# A nanobody against the strands and helices of TonB

This site on TonB, an energy transducer from Flavobacteriaceae, poses a mixed chemical problem. Its strands present isoleucine and proline right beside arginine and glutamine, while the neighbouring helical surface is polar and charged. A binder has to cover the greasy side chains without leaving the polar ones buried and unpartnered.

The target sequence, possibly a single domain of the protein: MSEKITAYVNKNFNKDLGSELGLSGINRINILFQINTKGDIVNIQARAPHPKLEEEAKAIIKSLPKMQPGTQRGKPVNVNYALPIIFQVQN

The starting nanobody: QVQLQESGGGLVQAGGSLRLSCAASGSISRMLYLGWYRQAPGKEREFVAAIINYGNINYADSVKGRFTISRDNAKNTVYLQMNSLKPEDTAVYYCAVIDERDVDYEYWGQGTQVTVSS

In silico complex, binder last:
């Protein structure tokens, strides 16, 4: 599950945004969100070196296709995700 | 903690090829960043190539089309295939990784010398 979400973020992330914002080198975006018992994505938070990167990351997570809820002992449960993303700013 | 050891450096004539290896002391399958950097004498360390976020491959413009990064998770090893080498590729080459479990910490190897003669 996390691997598919990471791949989705990589595919959809605007790779030029970091250089447009004047960043360099290795940059980290830490994304937190929950998939609730109905499969909805809720409580999206992002920490990045720039607010525009945080907005971009949150928008991508909001655009994820419908998710299956997690289960424990056959019952749906809320699942929290911590999704670190790296991007390399070239120049 | 992860220990990294580069190998495969040496002296090669311009136009030649080398393959660098970076052997890790632990699993690399969960590394968020697997990369190569280089540092020539008197210059700052510069980015060469990386596998990021479990599969996104990035290259510096100066090496695109000549260098290829890859990995073998079963051997816990990252590779850099360097083709069409130029004198300006002369540097100490370092591998670096970031573990997904501690994204604020970078692990670095000791480096391997690559020298490209004209």
């Amino acid at each position: 599950m996390s691997e598919k979400i990471t791949a989705y973020v990589n595919k959809n992330f605007n790779k030029d945004l970091g250089s447009e914002l004047g960043l360099s080198g290795i940059n980290r975006i830490n994304i937190l969100f929950q998939i609730n018992t109905k499969g909805d994505i809720v409580n999206i938070q992002a920490r990045a070196p720039h607010p525009k990167l945080e907005e971009e990351a949150k928008a991508i997570i909001k655009s994820l296709p419908k998710m299956q809820p997690g289960t424990q002992r056959g019952k749906p449960v809320n699942v929290n995700y911590a999704l670190p993303i790296i991007f390399q700013v070239q120049n | 903690q992860v220990q990294l050891q580069e190998s495969g450096g040496g002296l090669v004539q311009a136009g030649g090829s080398l393959r660098l290896s970076c052997a890790a002391s632990g699993s690399i399958s969960r590394m968020l960043y697997l990369g190569w950097y280089r540092q020539a004498p008197g210059k700052e360390r510069e980015f060469v190539a990386a596998i990021i976020n479990y599969g996104n491959i990035n290259y510096a413009d100066s090496v695109k089309g000549r260098f290829t990064i890859s990995r073998d998770n079963a051997k816990n090893t990252v590779y850099l295939q360097m083709n069409s080498l130029k004198p300006e590729d002369t540097a100490v080459y370092y591998c670096a990784v970031i573990d997904e479990r501690d994204v604020d910490y970078e692990y670095w190897g000791q480096g391997t010398q690559v020298t490209v003669s004209s």

Numbering runs sequentially along each chain, with no antibody scheme. All structures and outcomes here are computed, and none has been measured.

At the start, the binder's Leu32, Tyr33, Ile52, Ile98 and Val103 lie against a strand patch formed by the target's Ile26, Pro84 and Ile86. Binder Asn53 reaches from that patch to the target's helical Thr6 and Asn10. The binder's Tyr33 and Tyr37 hydrogen-bond to target Gln88, and its Arg30 and Glu106 form salt bridges with target Glu3 and Arg28, respectively. Each design is made from, and compared with, the best so far, which we call the baseline. Swaps are always in the binder.

## Design 1

Swapping Tyr33 to Trp in CDR1 and Glu106 to Asp in CDR3 is expected to hurt. Tyr33 covers target Ile26 and Ile86 while bonding to Gln88. Trp is bulkier and lacks the hydroxyl, and the shorter Asp may struggle to reach target Arg28. No reliable pose emerges, so either swap could be responsible.

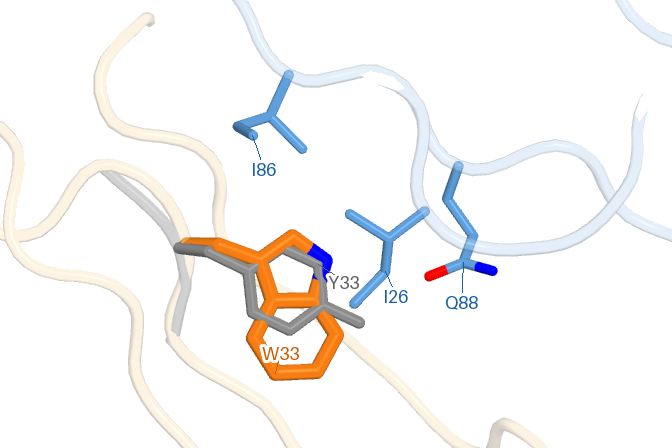
Tyr33 to Trp, overlaid on the baseline pose near target Ile26, Ile86 and Gln88, with the old side chain gray, the new one orange and target residues blue. Throughout, dashed lines are the polar contacts of just the one model drawn; the text follows the consensus of the predictions, so the two can differ.

## Design 2

Tyr33 to Ser comes with Ile98 to Asp in CDR3, and the pair is expected to hurt. Both original side chains rest on target Ile26. The model cannot place this variant with confidence, but losing the ring and putting a carboxylate beside that isoleucine would plausibly strip away its hydrophobic cover.

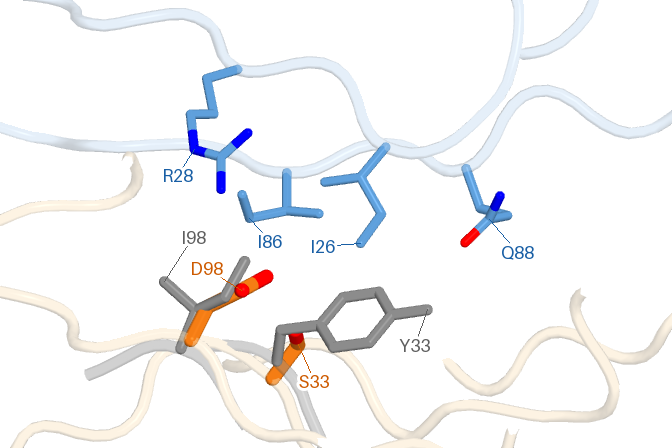
Ile98 to Asp and Tyr33 to Ser, overlaid on the baseline pose near target Ile26, Arg28, Ile86 and Gln88.

## Design 3

Leu32 to Glu in CDR1, with Asp104 to Gly in CDR3, should hurt predicted binding. Leu32 sits against target Pro84 and Ile86, an awkward place for a charge. Asp104 only grazes target Arg28, though glycine could loosen the loop. With the pose uncertain, both explanations remain inferences.

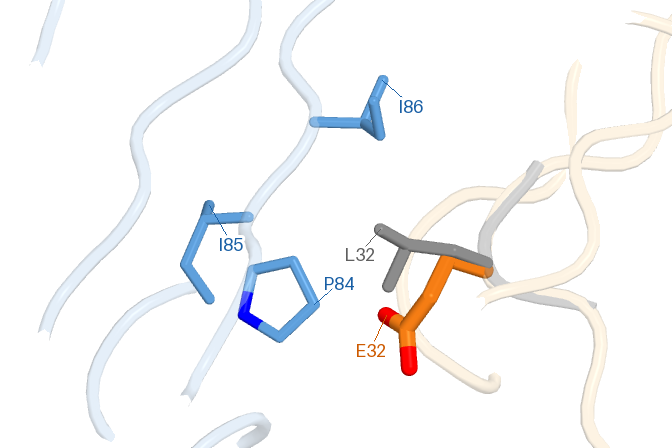
Leu32 to Glu, overlaid on the baseline pose near target Pro84, Ile85 and Ile86.

## Design 4

Changing Tyr33 to His and Asn58 to Ile in CDR2 is expected to hurt, and no dependable pose results. His keeps a ring, but a smaller, more polar one that may not span target Ile26, Ile86 and Gln88. Ile also puts a nonpolar group where Asn58 brushes target Gln88 and Gln90.

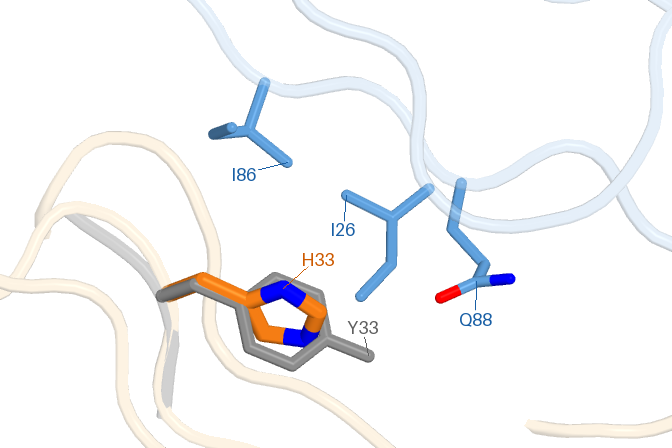
Tyr33 to His, overlaid on the baseline pose near target Ile26, Ile86 and Gln88.

## Design 5

Asn53 to Ser, alone in CDR2, is expected to hurt. Asn53 ties helix to strand: it lies against target Thr6, Asn10, Ile85 and Ile86, and hydrogen-bonds to Asn10 and the Ile86 backbone. The variant has no convincing placement, probably because a short hydroxyl cannot bridge what the amide does.

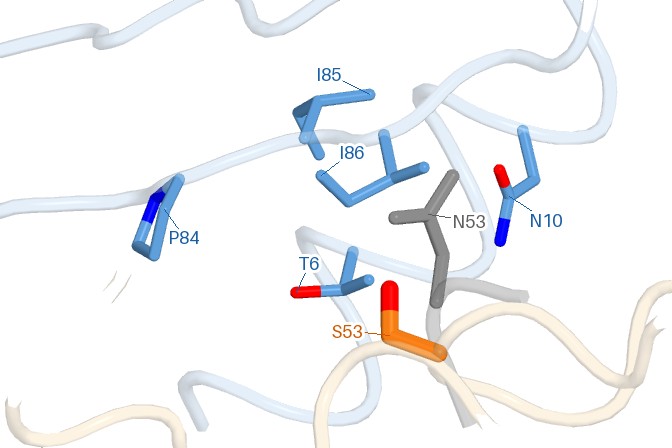
Asn53 to Ser, overlaid on the baseline pose near target Thr6, Asn10, Ile85 and Ile86.

## Design 6

The single swap Tyr33 to Arg is expected to hurt, leaving the pose unresolved. Arg could in principle donate a hydrogen bond to target Gln88, but a flexible, charged chain seems a poor replacement for a flat ring over target Ile26 and Ile86.

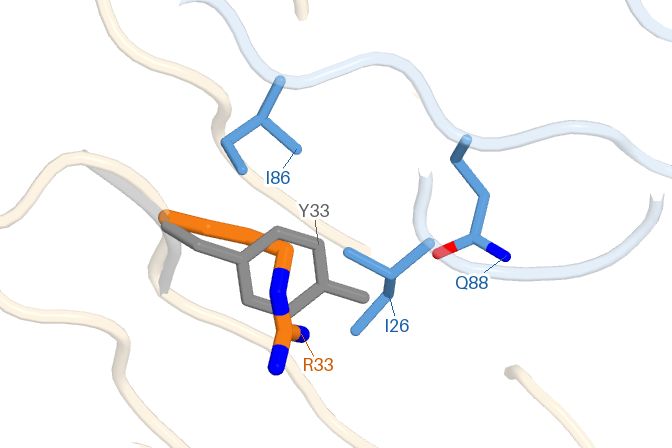
Tyr33 to Arg, overlaid on the baseline pose near target Ile26, Ile86 and Gln88.

## Design 7

Asn56 to Asp and Asn58 to Gln, both in CDR2, are together expected to help. Asn56 simply rests against target Asn10. Asp keeps that contact, adds a hydrogen bond to it and forms a salt bridge with target Lys15, although binder Asn53 loses its backbone bond to Asn10. Gln58 still only skims target Gln88 and Gln90, so the new charge pair is the likelier cause, though it is not tested alone. Both swaps enter the baseline.

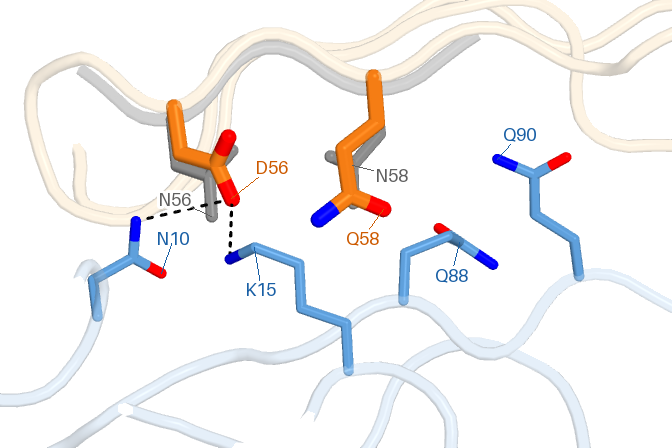
Asn56 to Asp and Asn58 to Gln, with target Asn10, Lys15, Gln88 and Gln90.

## Design 8

Leu32 to Phe is expected to hurt badly. The side chain stays hydrophobic, yet the model no longer settles on a pose. The space against target Pro84 and Ile86 may simply not suit a broad, rigid ring.

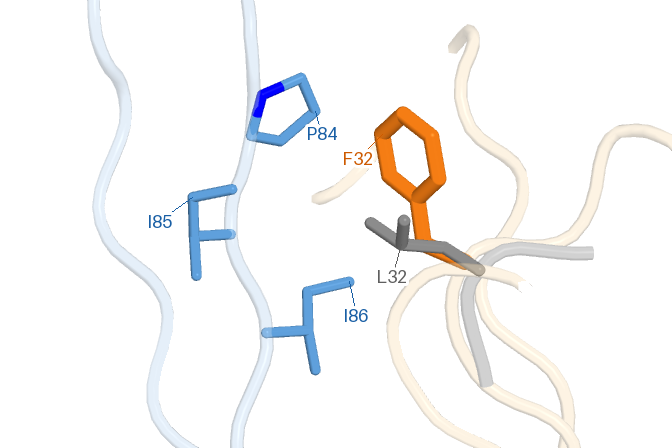
Leu32 to Phe, with target Pro84, Ile85 and Ile86.

## Design 9

With Leu32 to Asn and Glu106 to Asp, predicted binding is hurt severely. Asn is close to Leu in size but offers a polar amide to target Pro84 and Ile86, while Asp shortens the acid that pairs with target Arg28. There is no trustworthy pose to separate the effects.

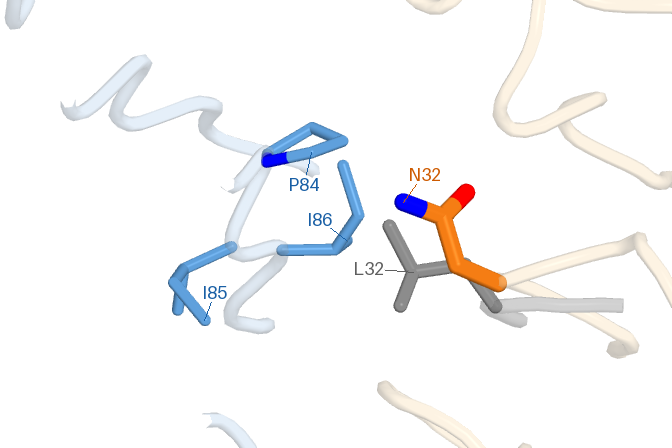
Leu32 to Asn, with target Pro84, Ile85 and Ile86.

## Design 10

Pairing Leu32 to Asn with Val103 to Pro in CDR3 is expected to hurt greatly, and the placement is uncertain. Val103 touches target Pro84 and hydrogen-bonds to target Arg28 through the backbone. Proline has no amide hydrogen and constrains the loop, so it may disrupt that bond, on top of any cost from the polar Asn32.

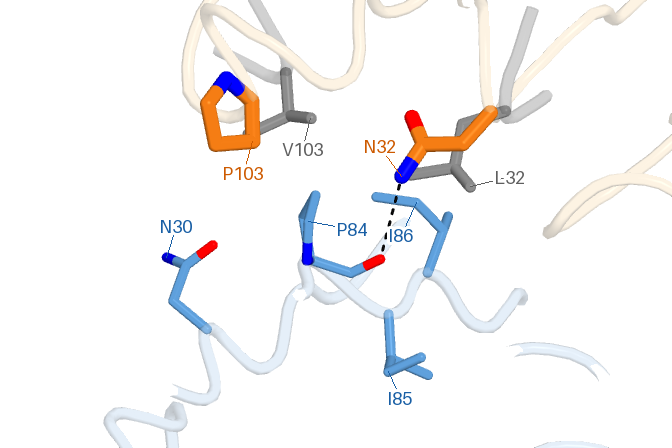
Val103 to Pro and Leu32 to Asn, with target Asn30, Pro84, Ile85 and Ile86.

## Design 11

Leu32 to Ile is expected to help. Ile meets the same target Pro84 and Ile86, and binder Val103 now also leans on target Arg28. Moving the branch closer to the backbone perhaps improves the local fit, though the contacts change too little to say. Since Phe does poorly here, shape appears to matter as well as hydrophobicity. Ile32 joins the baseline.

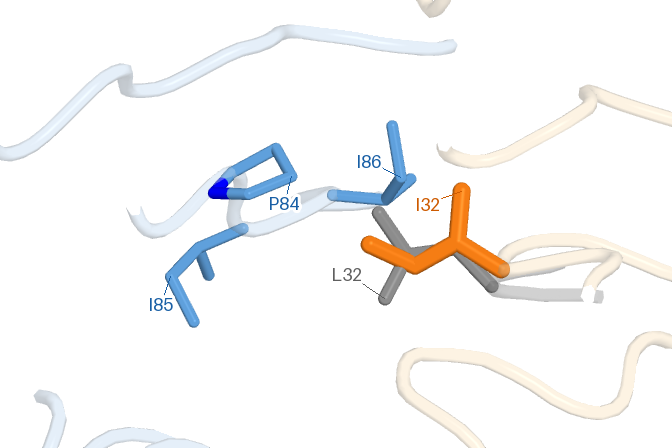
Leu32 to Ile, with target Pro84, Ile85 and Ile86.

## Design 12

Tyr33 to Thr with Asn53 to Gly is expected to hurt. The nanobody adopts a different pose, in which Thr33 has no lasting contact with the target and Gly53 merely grazes target Arg28. Removing both the ring over target Ile26 and Ile86 and the amide bonded to target Asn10 probably leaves too little to fix the original orientation.

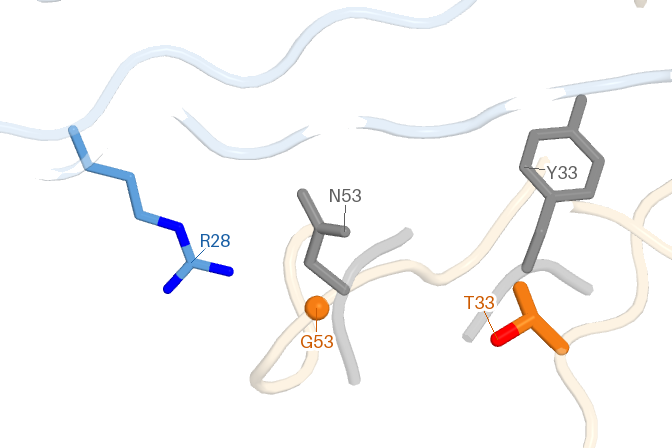
Asn53 to Gly and Tyr33 to Thr near target Arg28, with the old binder overlaid on the new pose.

## Design 13

On its own, Asp104 to Met is expected to hurt a great deal, and it yields no credible pose. Asp104 has only a glancing contact with target Arg28, so the contacts do not explain a loss this large. The acid may support the shape of CDR3 or attract the arginine from a distance.

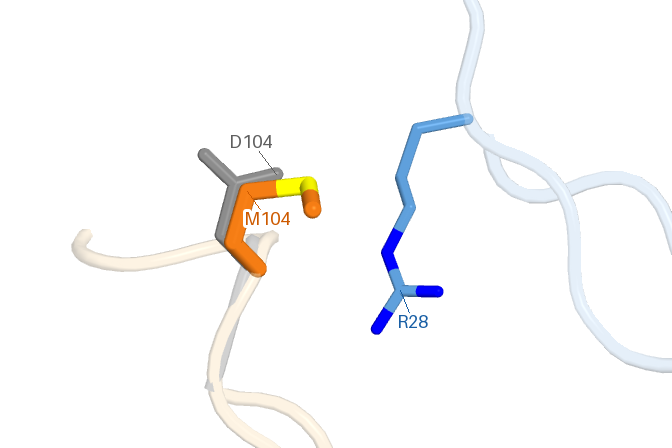
Asp104 to Met, overlaid on the baseline pose near target Arg28.

## Design 14

Arg30 to Ser in CDR1 and Val103 to Phe are expected to help as a pair. Arg30 no longer holds its initial salt bridge in the baseline, and Ser makes no stable contact either. Phe103 keeps the backbone bond to target Arg28 and the packing against Arg28 and Pro84, and extends onto target Asn30 and Ile86.

Around target Gln88, binder Tyr33 gains packing and Gln58 gains a hydrogen bond, while framework Tyr37 loses its own. The wider coverage by Phe is the natural explanation, although the swaps are not separated. Both pass into the baseline.

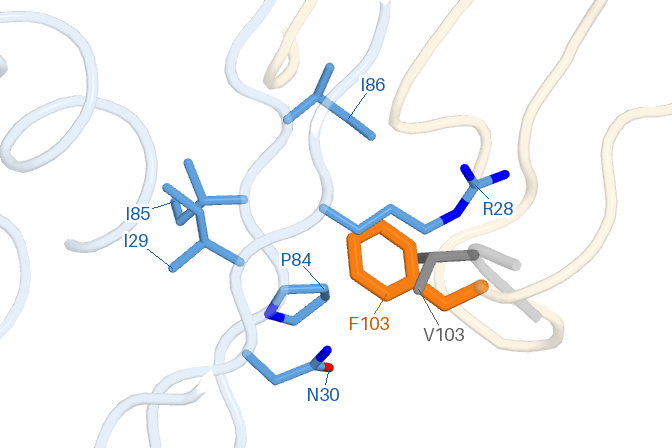
Val103 to Phe, with target Arg28, Asn30, Pro84 and Ile86.

## Design 15

Ile98 to Thr and Phe103 to Pro are expected to hurt heavily. Thr makes the contact with target Ile26 smaller and more polar. Pro removes the ring spread across the target's strands and may compromise the backbone bond to Arg28. The model finds no secure pose, and the cost cannot be apportioned.

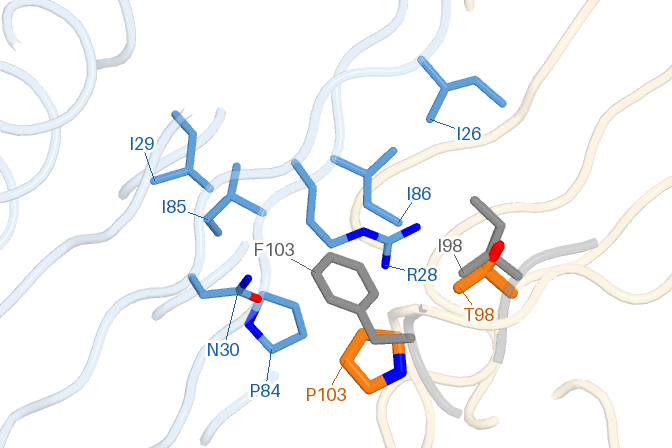
Phe103 to Pro and Ile98 to Thr, with target Ile26, Arg28, Asn30, Pro84 and Ile86.

## Design 16

Tyr33 to Phe is expected to hurt sharply. Only the hydroxyl is removed, yet the pose becomes unreliable. The ring that covers target Ile26 and Ile86 is evidently not enough, which points to the hydrogen bond with target Gln88. Together with the earlier swaps here, this suggests the position needs both ring and hydroxyl.

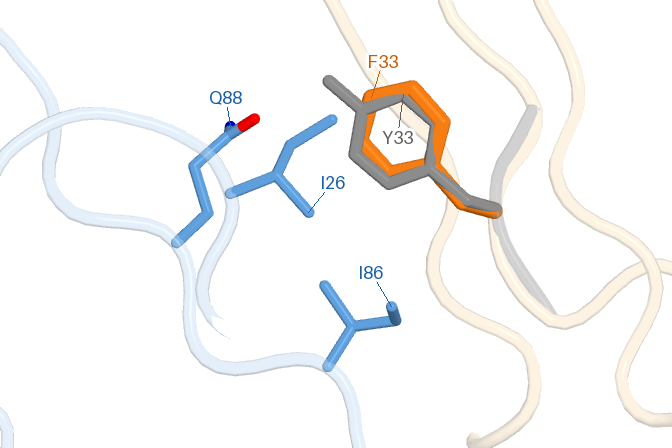
Tyr33 to Phe, overlaid on the baseline pose near target Ile26, Ile86 and Gln88.

## Design 17

In CDR2, Tyr54 to Phe with Gln58 to Asn is expected to hurt substantially. Position 54 loses its faint contact with target Glu3 and Thr6. Gln58 hydrogen-bonds to both target Gln88 and Gln90 in this baseline, whereas Asn, one methylene shorter, hardly reaches them.

Binder Tyr33 and Ile52 also stop packing against Gln88, and Asp56 loses its bond to target Asn10, although Asn53 regains contact with target Ile85. The shortened amide is the likelier culprit.

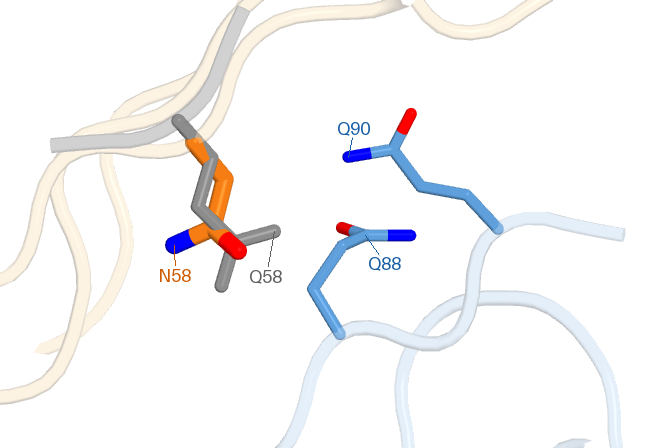
Gln58 to Asn, with target Gln88 and Gln90.

## Design 18

Reverting Gln58 to Asn and Phe103 to Val is expected to hurt by a wide margin. Asn58 gives up the hydrogen bonds and only brushes target Gln90. Val103 retains the backbone bond to target Arg28 and the contact with Pro84, but no longer covers Arg28, Asn30 or Ile86. Binder Tyr33 also loses its packing on target Gln88. The result fits a role for reach at both positions without isolating either.

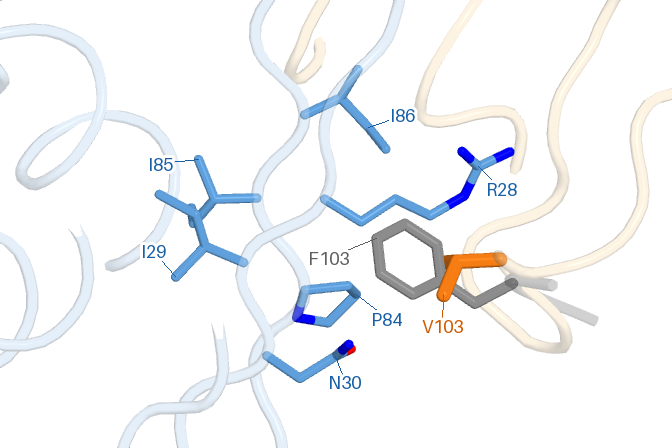
Phe103 to Val, with target Arg28, Asn30, Pro84 and Ile86.

## Design 19

Ser29 to Val in CDR1, combined with Tyr33 to Phe, is expected to hurt greatly, with no well-defined pose. Ser29 is only marginally in contact with target Glu3. Phe33 lacks the hydroxyl that bonds to target Gln88 and is already costly alone, so we learn little about Val29.

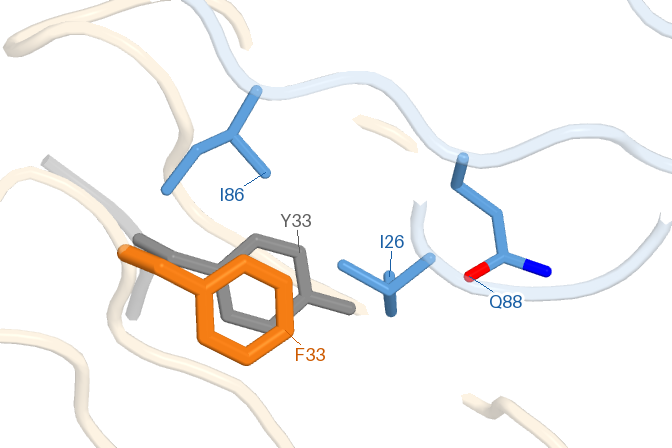
Tyr33 to Phe, with target Ile26, Ile86 and Gln88.

## What this target wants

The best overall is design 14, which carries Arg30 to Ser, Leu32 to Ile, Asn56 to Asp, Asn58 to Gln and Val103 to Phe. It is predicted to bind far better than the start, with moderate confidence in the modelled interface.

Its sequence: QVQLQESGGGLVQAGGSLRLSCAASGSISSMIYLGWYRQAPGKEREFVAAIINYGDIQYADSVKGRFTISRDNAKNTVYLQMNSLKPEDTAVYYCAVIDERDFDYEYWGQGTQVTVSS

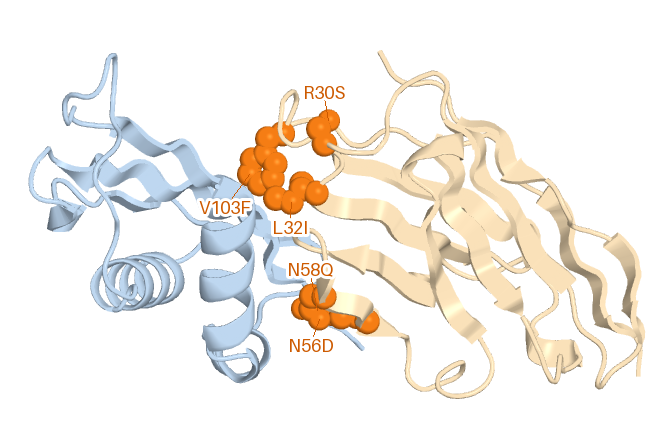
The final complex, with the target pale blue, the binder pale orange and side chains that differ from the start as orange spheres.

The predictions favor well-fitted hydrophobic cover on the target's strands: Ile at binder position 32 against Pro84 and Ile86, and Tyr at 33 over Ile26 and Ile86, its hydroxyl meeting Gln88. Binder Ile98 on Ile26 and Phe103 across Arg28, Asn30, Pro84 and Ile86 extend that cover, though their evidence comes from paired swaps. The binder's Phe47 and Ile52 pack around target Gln88 but are never varied.

Around this core, the predictions favor polar groups with the right reach. Binder Asn53 bridges target Asn10 and the Ile86 backbone, and Asp104 is worth keeping despite its faint contact. With less direct support, Asp56 suits target Lys15 and Asn10, Gln58 suits target Gln88 and Gln90, and Glu106 suits target Arg28.

They argue against replacing Tyr33, shrinking Asn53 or putting an aromatic ring at 32. Paired swaps also caution against polar residues at 32 or 98, proline at 103, and shorter side chains at 58 or 106.